The target is a C39 family peptidase from Paeniclostridium sordellii.

Target sequence: IETLDFVCDYPDHLQKNKKSISIKDYYKSGEIPLFLQWDEKWGYDKYGDDYIAVAGCAPTSLSMVDVGLTGNTDINPLVVSNYAYDNGFYVEGVGSSWSLISTGARHFGLDSQELSLSKYSILSTLEAGNPIIVTVGPGTFTSTGHFLVLTGLTSDGKIKINDPNSKYNSSKSWDVDVFLKETRNLWKISKL

Starting minibinder sequence: GVEESQSIVEQVEAVVDLDDPEERRQLERFKKVVKEQAEKNPEWVFLLRRFFEYILLPQIKQR

This is the structural model for those sequences.
């Protein structure tokens, strides 16, 4: 439901001149901003044979972590999507190769380190202040596959997230067991 | 097309929270736009179909 206005706004968007993207207002030092795939600033733009709004979860996740860690507000989801497509990280009918995160992050000044999938690895990484990009399979967040960001811990040890597909999911805290059950791979991201 | 767009409307309508004025506003707007665009705007129908399949439908199932 939170996305119906995006769909409804598209006819008007088709008749407008392309505008430059600014996300400077979203950056705050020490925070990873929430970017949504279906934000009208980039969601209607193409990513491969689809739209960023549909297939752009990995570029959007990488973008928000990059902005949060480096402060470089030029690195919006459209920029990362274009990079990912131009460099062979797009997979037709699916979205993004895991190598966008494992290898492509260095292009944006980020180190990407694959973690073991365990309660200890997840909690200790987040406690140390490092975000985690996860790819999840069918379950709580997706019916097919999805990328999102674990951004930190609440005071009672639950996980905070930035889900590029959902403001609602991003407003909640989550038990680590959800990610232990559903994660297919995960990467600690830090500034190079 | 028109028939596919109407099927999407029905699935969305089935999960709208009738007590939430914002959800009702979004549903009524969506119905209006479908009527205005479904027959005459193939680019819009393509976006709607892609978006429904991968974004809207999973959100509906979460309800």
């Amino acid at each position: 439901i939170e996305t119906l206005d995006f769909v409804c706004d598209y006819p008007d968007h088709l008749q407008k001149n392309k505008k430059s993207i600014s996300i400077k207002d979203y950056y705050k030092s020490g925070e990873i901003p929430l970017f949504l795939q279906w934000d009208e600033k980039w969601g209607y733009d193409k990513y491969g044979d689809d739209y960023i709004a549909v297939a752009g979860c990995a570029p959007t996740s990488l973008s928000m972590v990059d902005v949060g860690l480096t402060g470089n507000t030029d690195i919006n989801p459209l920029v990362v999507s274009n990079y990912a497509y131009d460099n062979g990280f797009y997979v037709e009918g699916v979205g993004s190769s895991w190598s966008l995160i494992s290898t492509g992050a260095r292009h944006f000044g980020l180190d990407s380190q694959e973690l073991s999938l365990s309660k200890y690895s997840i909690l200790s990484t987040l406690e140390a202040g490092n975000p985690i990009i996860v790819t999840v399979g069918p379950g709580t967040f997706t019916s097919t596959g999805h990328f999102l960001v674990l951004t930190g811990l609440t005071s009672d040890g639950k996980i905070k997230i930035n889900d590029p597909n959902s403001k609602y999911n991003s407003s909640k805290s989550w038990d680590v067991d959800v990610f232990l059950k559903e994660t297919r791979n995960l990467w600690k991201i830090s500034k190079l | 097309g028109v028939e596919e767009s109407q099927s999407i409307v029905e699935q969305v309508e089935a999960v709208v929270d009738l007590d939430d004025p914002e959800e009702r506003r979004q549903l009524e707007r969506f119905k209006k736009v479908v009527k205005e665009q479904a027959e005459k705007n193939p680019e819009w129908v393509f976006l709607l179909r892609r978006f429904f399949e991968y974004i809207l439908l999973p959100q509906i199932k979460q309800r």

All structures and binding outcomes here are computed predictions, so experiments might show something different.

## Candidate 1

Q: Would you expect Leu47→Met + Ile55→Tyr, both in helix 3, to loosen this binder's hold on the target?

A: Yes, the predicted hold loosens, so the starting design remains the baseline. Binder Leu47 rests against target Val7, Tyr10, Tyr44 and Tyr51; methionine keeps the tyrosines but trades Val7 for Phe6. Binder Ile55 meets target Val54 and Asn165, whereas tyrosine leaves Val54, reaches Thr3 and Trp38, and hydrogen-bonds to Asn165 and the Ala53 backbone. Binder Phe51 loses target Trp38, so the new ring may compete with its neighbor, though either substitution could be responsible.

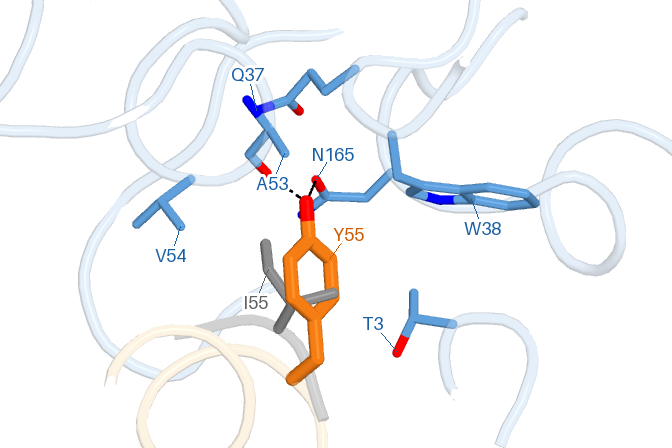
Ile55→Tyr, with the old side chain gray, the new one orange, and target residues including Thr3, Trp38, Ala53 and Asn165 blue. Only one of the repeated predictions is pictured each time, with dashes for its possible hydrogen bonds; the text counts only contacts that most of the models share.

## Candidate 2

Q: If Val12→Phe + Phe30→Tyr went into binder helices 1 and 2, would the complex be more or less stable?

A: Less stable, as modelled, and neither is kept. Binder Phe12 retains valine's contact with target Leu4 and adds Ile1. Binder Phe30 lies against target Leu4 and Cys8, but tyrosine holds only Cys8. A hydroxyl may suit this nonpolar patch poorly, although its effect is not tested alone.

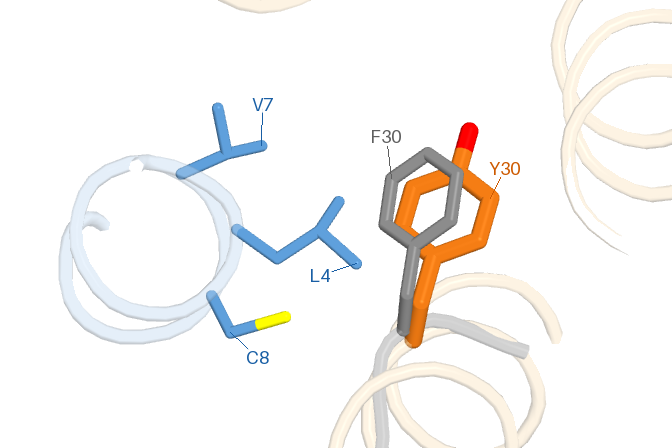
Phe30→Tyr beside target Leu4, Val7 and Cys8.

## Candidate 3

Q: Does Asn41→Gln, in a binder loop, do anything to binding at all?

A: Yes, it weakens predicted binding, so Asn41 stays. Asparagine only grazes target Pro11 and Leu14, while the longer glutamine settles against Leu14. That added contact does not explain the decline.

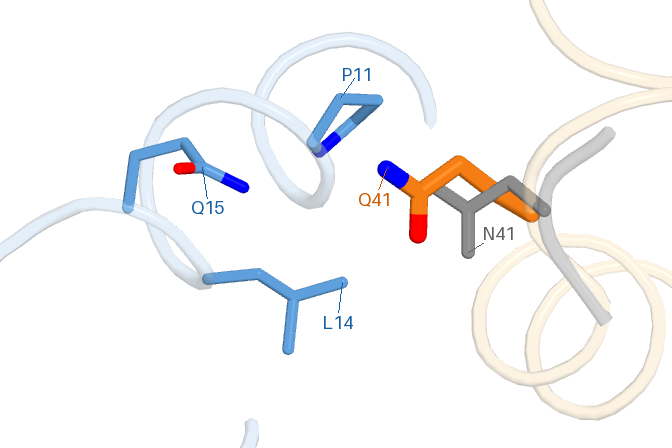
Asn41→Gln near target Pro11, Leu14 and Gln15.

## Candidate 4

Q: True or false: Arg63→Ile, at the binder's C-terminus, would outperform the baseline.

A: False, it is predicted to underperform and is dropped. Arginine brushes target Ile1, whereas isoleucine finds no lasting partner, and binder Glu43 loses target Leu14. An exposed chain end plausibly suits a charged side chain better than a greasy one.

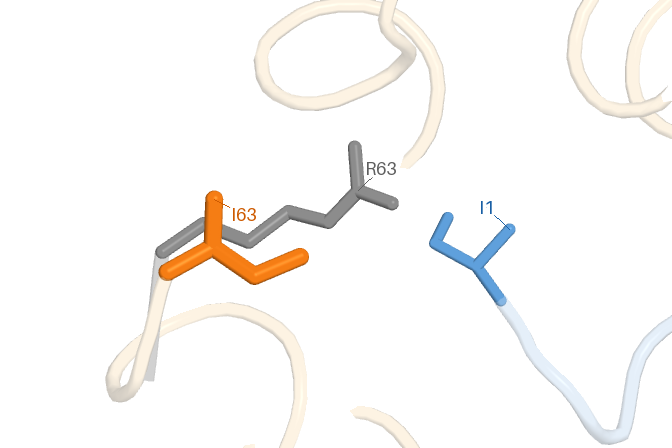
Arg63→Ile near target Ile1.

## Candidate 5

Q: How does Arg50→Val, in binder helix 3, alter the interaction with the target?

A: The computed interaction is diminished, and the baseline stands. Binder Arg50 forms a salt bridge with target Asp50. Valine, short and uncharged, touches target Val54 instead, and binder Leu47 slips off target Val7. The new nonpolar contact apparently cannot repay those losses.

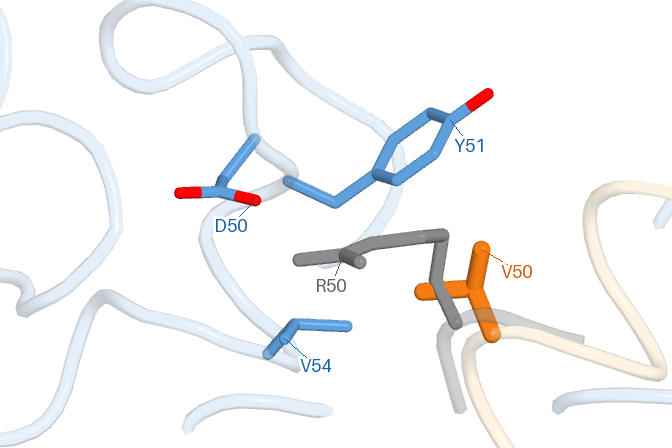
Arg50→Val with target Asp50, Tyr51 and Val54.

## Candidate 6

Q: Should you expect Gln37→Asn, in binder helix 2, to boost binding?

A: Yes, a boost is predicted, and Asn37 joins the baseline. Both side chains lie against target Pro11. Asparagine carries the same amide on a shorter arm and may lose less freedom on binding, but the contacts themselves reveal no cause.

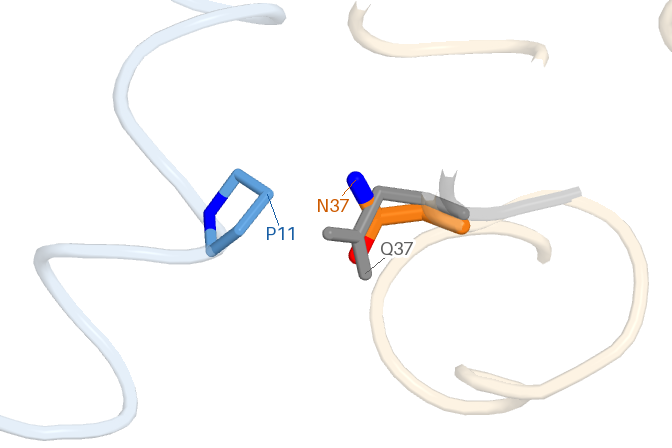
Gln37→Asn beside target Pro11.

## Candidate 7

Q: Would you expect Leu47→Arg + Arg50→Leu, both in helix 3, to loosen the binder's hold?

A: Yes, the modelled hold loosens greatly, and the pair is discarded. Binder Arg47 hydrogen-bonds to target Tyr10 and Tyr51 but gives up leucine's contacts with Phe6, Val7 and Tyr44. Binder Leu50 meets target Tyr51 and Val54 in place of the bridge to Asp50. Other contacts shift too, with binder Asn37, Glu43 and Phe46 losing their partners. Putting charge in a hydrophobic patch and removing it opposite an aspartate could both be costly.

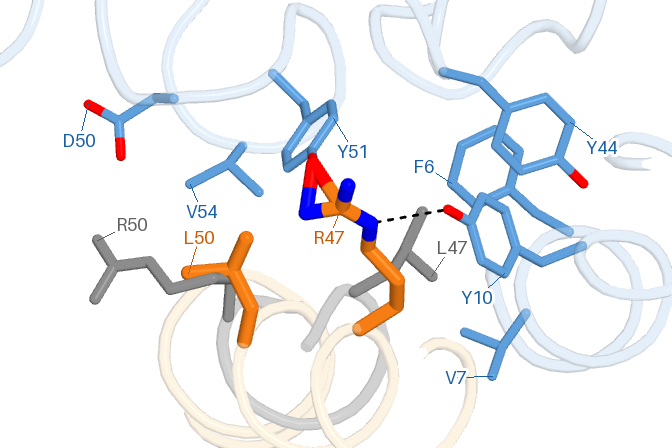
Leu47→Arg + Arg50→Leu among target Phe6, Val7, Tyr10, Tyr44, Asp50, Tyr51 and Val54.

## Candidate 8

Q: If Glu23→Lys went into binder helix 2, would the complex be more or less stable?

A: Much less stable, by prediction, so Glu23 stays. Either side chain touches target Ile1, but with lysine, binder Arg25 loses its salt bridge to target Asp5 and binder Gln26 leaves target Leu4. Binder Glu22 also moves away from the like charge of target Asp5, evidently too little compensation. The charge reversal may unsettle how this stretch of helix sits.

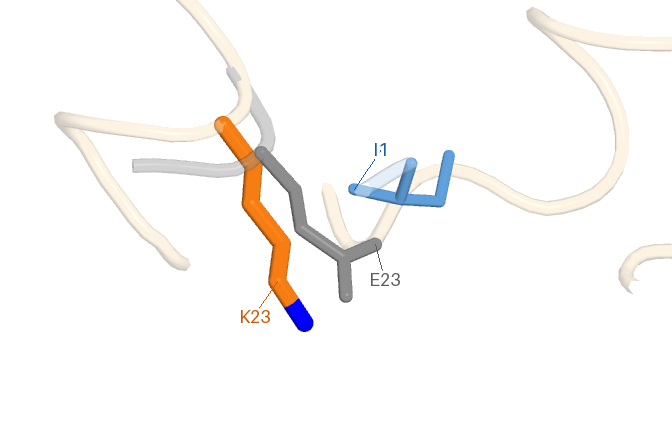
Glu23→Lys beside target Ile1.

## Candidate 9

Q: Does Arg25→Tyr + Phe30→Val, in binder helix 2, do anything to binding?

A: Yes, it sharply weakens predicted binding, and neither is kept. In the baseline, binder Arg25 pairs with target Asp5, and binder Phe30 covers target Leu4 and Cys8. The candidate cannot be placed reliably on the target, so its contacts are unknown. Losing both a charge pair and a broad nonpolar surface is a plausible cause.

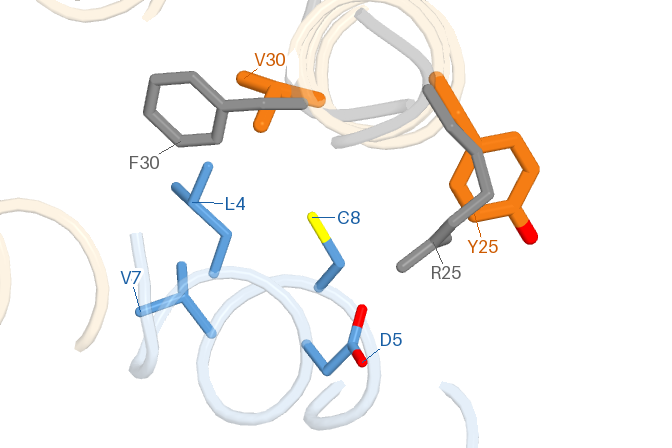
Arg25→Tyr + Phe30→Val with target Leu4, Asp5, Val7 and Cys8.

## Candidate 10

Q: True or false: Leu47→Phe + Ile55→Val, in binder helix 3, would outperform the baseline.

A: True, it is predicted to bind better, and both substitutions enter the baseline. Binder Phe47 keeps leucine's partners, target Phe6, Val7, Tyr10, Tyr44 and Tyr51, and binder Val55 still meets target Asn165. Binder Phe51 gains target Val54, while binder Asn37 and Glu43 lose target Pro11 and Leu14. A ring may fill the aromatic patch better, and valine may leave its neighbor more room, but the credit cannot be divided.

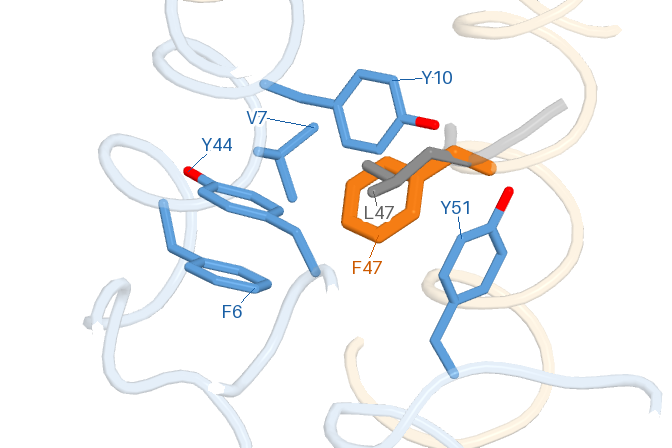
Leu47→Phe among target Phe6, Val7, Tyr10, Tyr44 and Tyr51.

## Candidate 11

Q: How does Trp44→Phe, in binder helix 3, alter the interaction?

A: The modelled interaction is enhanced, and Phe44 is carried forward. Phenylalanine gives up tryptophan's hydrogen bond to the target Val7 backbone but still sits against Val7, Tyr10 and Pro11. Binder Phe30 now reaches target Val7, and binder Val33 and Asn37 reach target Pro11. The smaller ring seems to let helix 2 settle closer, which may be worth more than the hydrogen bond.

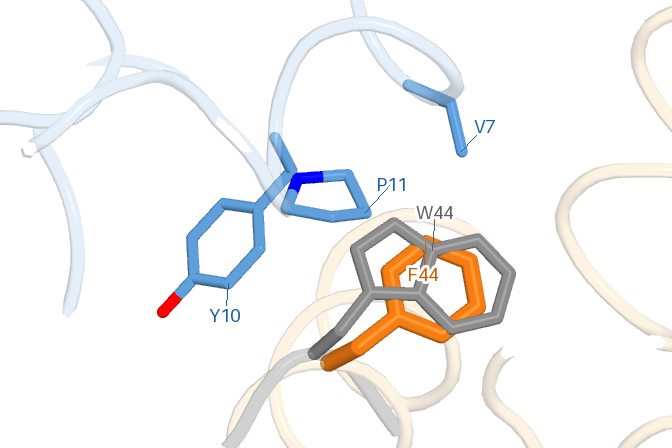
Trp44→Phe beside target Val7, Tyr10 and Pro11.

## Candidate 12

Q: Should you expect Phe47→Met, in binder helix 3, to boost binding?

A: No, a decline is predicted, so Phe47 stays. Methionine keeps the surrounding target aromatics but misses Val7, as in candidate 1. Binder Phe30 also loses target Val7, and binder Phe44 loses target Tyr10, despite gains elsewhere at target Leu4 and Leu14. A flexible chain probably supports this cluster less well than a rigid ring.

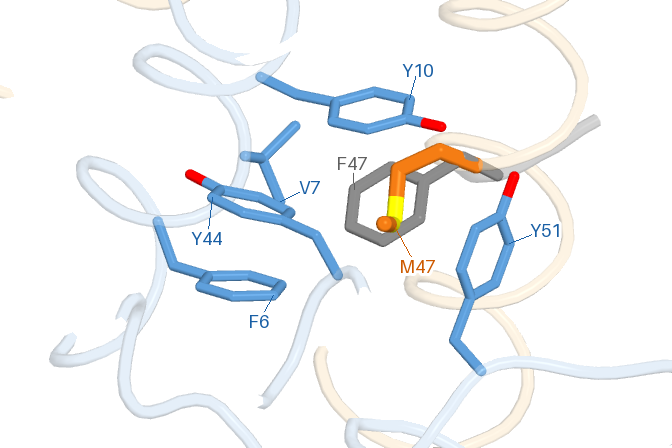
Phe47→Met among target Phe6, Val7, Tyr10, Tyr44 and Tyr51.

## Candidate 13

Q: Would you expect Val33→Asp + Gln62→His, in helices 2 and 3, to loosen the binder's hold?

A: Yes, the predicted hold is far looser, and the baseline is unchanged. Binder Val33 touches target Cys8 and Pro11, while aspartate keeps only Cys8; binder Phe30 and Asn37 also lose target Val7 and Pro11. Binder Gln62 hydrogen-bonds to target Asn169 and the Thr140 backbone, whereas histidine leans on Thr140 and bonds to the Gly139 backbone. Burying a carboxylate against nonpolar residues is a likely penalty, though the histidine may contribute.

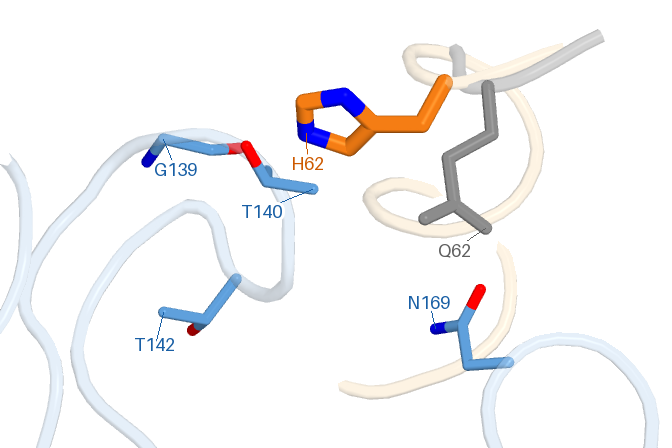
Gln62→His near target Gly139, Thr140, Thr142 and Asn169.

## Candidate 14

Q: If Leu56→Met went into binder helix 3, would the complex be more or less stable?

A: About equally stable, as computed, and Leu56 is retained. Leucine only skims target Thr3 and Leu4, and methionine skims these and Val7. Exchanging similar nonpolar side chains probably matters little where contact is so light.

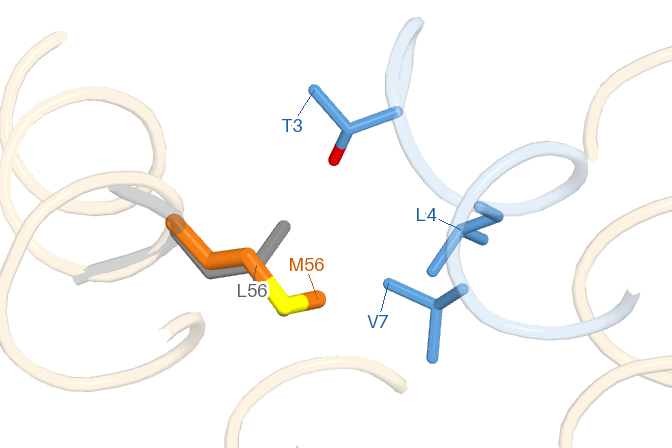
Leu56→Met near target Thr3, Leu4 and Val7.

## Candidate 15

Q: Does Phe46→Lys + Gln59→Glu, in binder helix 3, do anything to binding at all?

A: Not really, the prediction is neutral, and the pair is not adopted. Binder Lys46 loses phenylalanine's contact with target Tyr51. Binder Glu59 exchanges glutamine's hydrogen bond to the target Asn165 backbone for bonds to Thr3 and the Glu2 backbone, touching Ile1 but also approaching Glu2's negative charge. Binder Lys61 gains a hydrogen bond to target Ser143. The gains and losses may cancel.

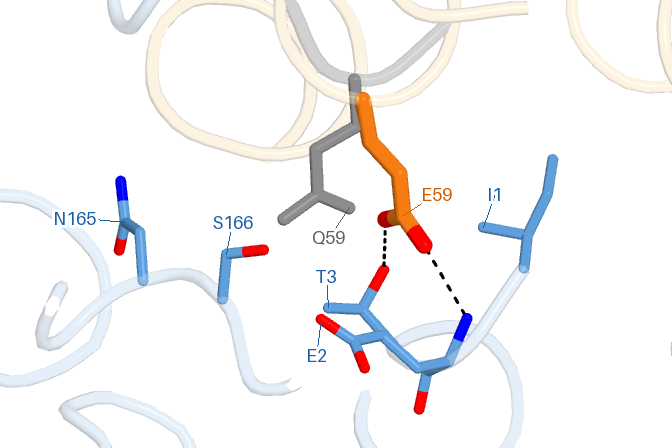
Gln59→Glu with target Ile1, Glu2, Thr3 and Asn165.

## The resulting design

The best design is candidate 11, carrying Gln37→Asn + Trp44→Phe + Leu47→Phe + Ile55→Val. It is predicted to bind far better than the start, with a confidently modelled interface.

Final sequence: GVEESQSIVEQVEAVVDLDDPEERRQLERFKKVVKENAEKNPEFVFFLRRFFEYVLLPQIKQR

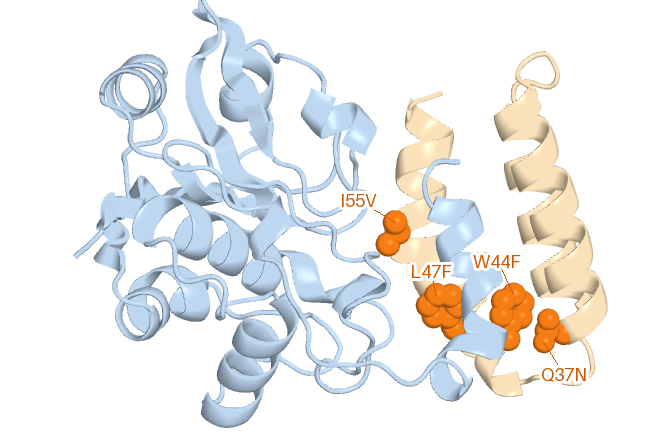
The final complex, with the target pale blue, the binder pale orange and the side chains that differ from the start as orange spheres.

## What this target wants

The predictions favor a nonpolar core around target Val7, built from binder Phe30, Phe44, Phe47 and Phe51. Phenylalanine does better than tryptophan at binder position 44 and better than methionine at 47, where it faces the target's aromatic patch. Compact side chains, binder Val33 and Asn37, suit the surface by target Pro11.

Around that core, the predictions favor keeping complementary charges: binder Arg25 and Arg29 opposite target Asp5, with Arg29 also reaching target Asp9, and binder Arg50 opposite target Asp50. Binder Arg29 and Phe51 are never substituted, so their value is inferred from contacts alone. Binder position 56 appears more forgiving, as do 46 and 59 when changed together.

The modelled results argue against lysine at binder position 23, a nonpolar residue at 50, and changes that pull the core off target Val7. Paired substitutions also suggest avoiding charge at binder positions 33 and 47 and leaving Phe30 in place. An extra hydrogen bond is no assurance of better predicted binding when it comes at the expense of close nonpolar packing.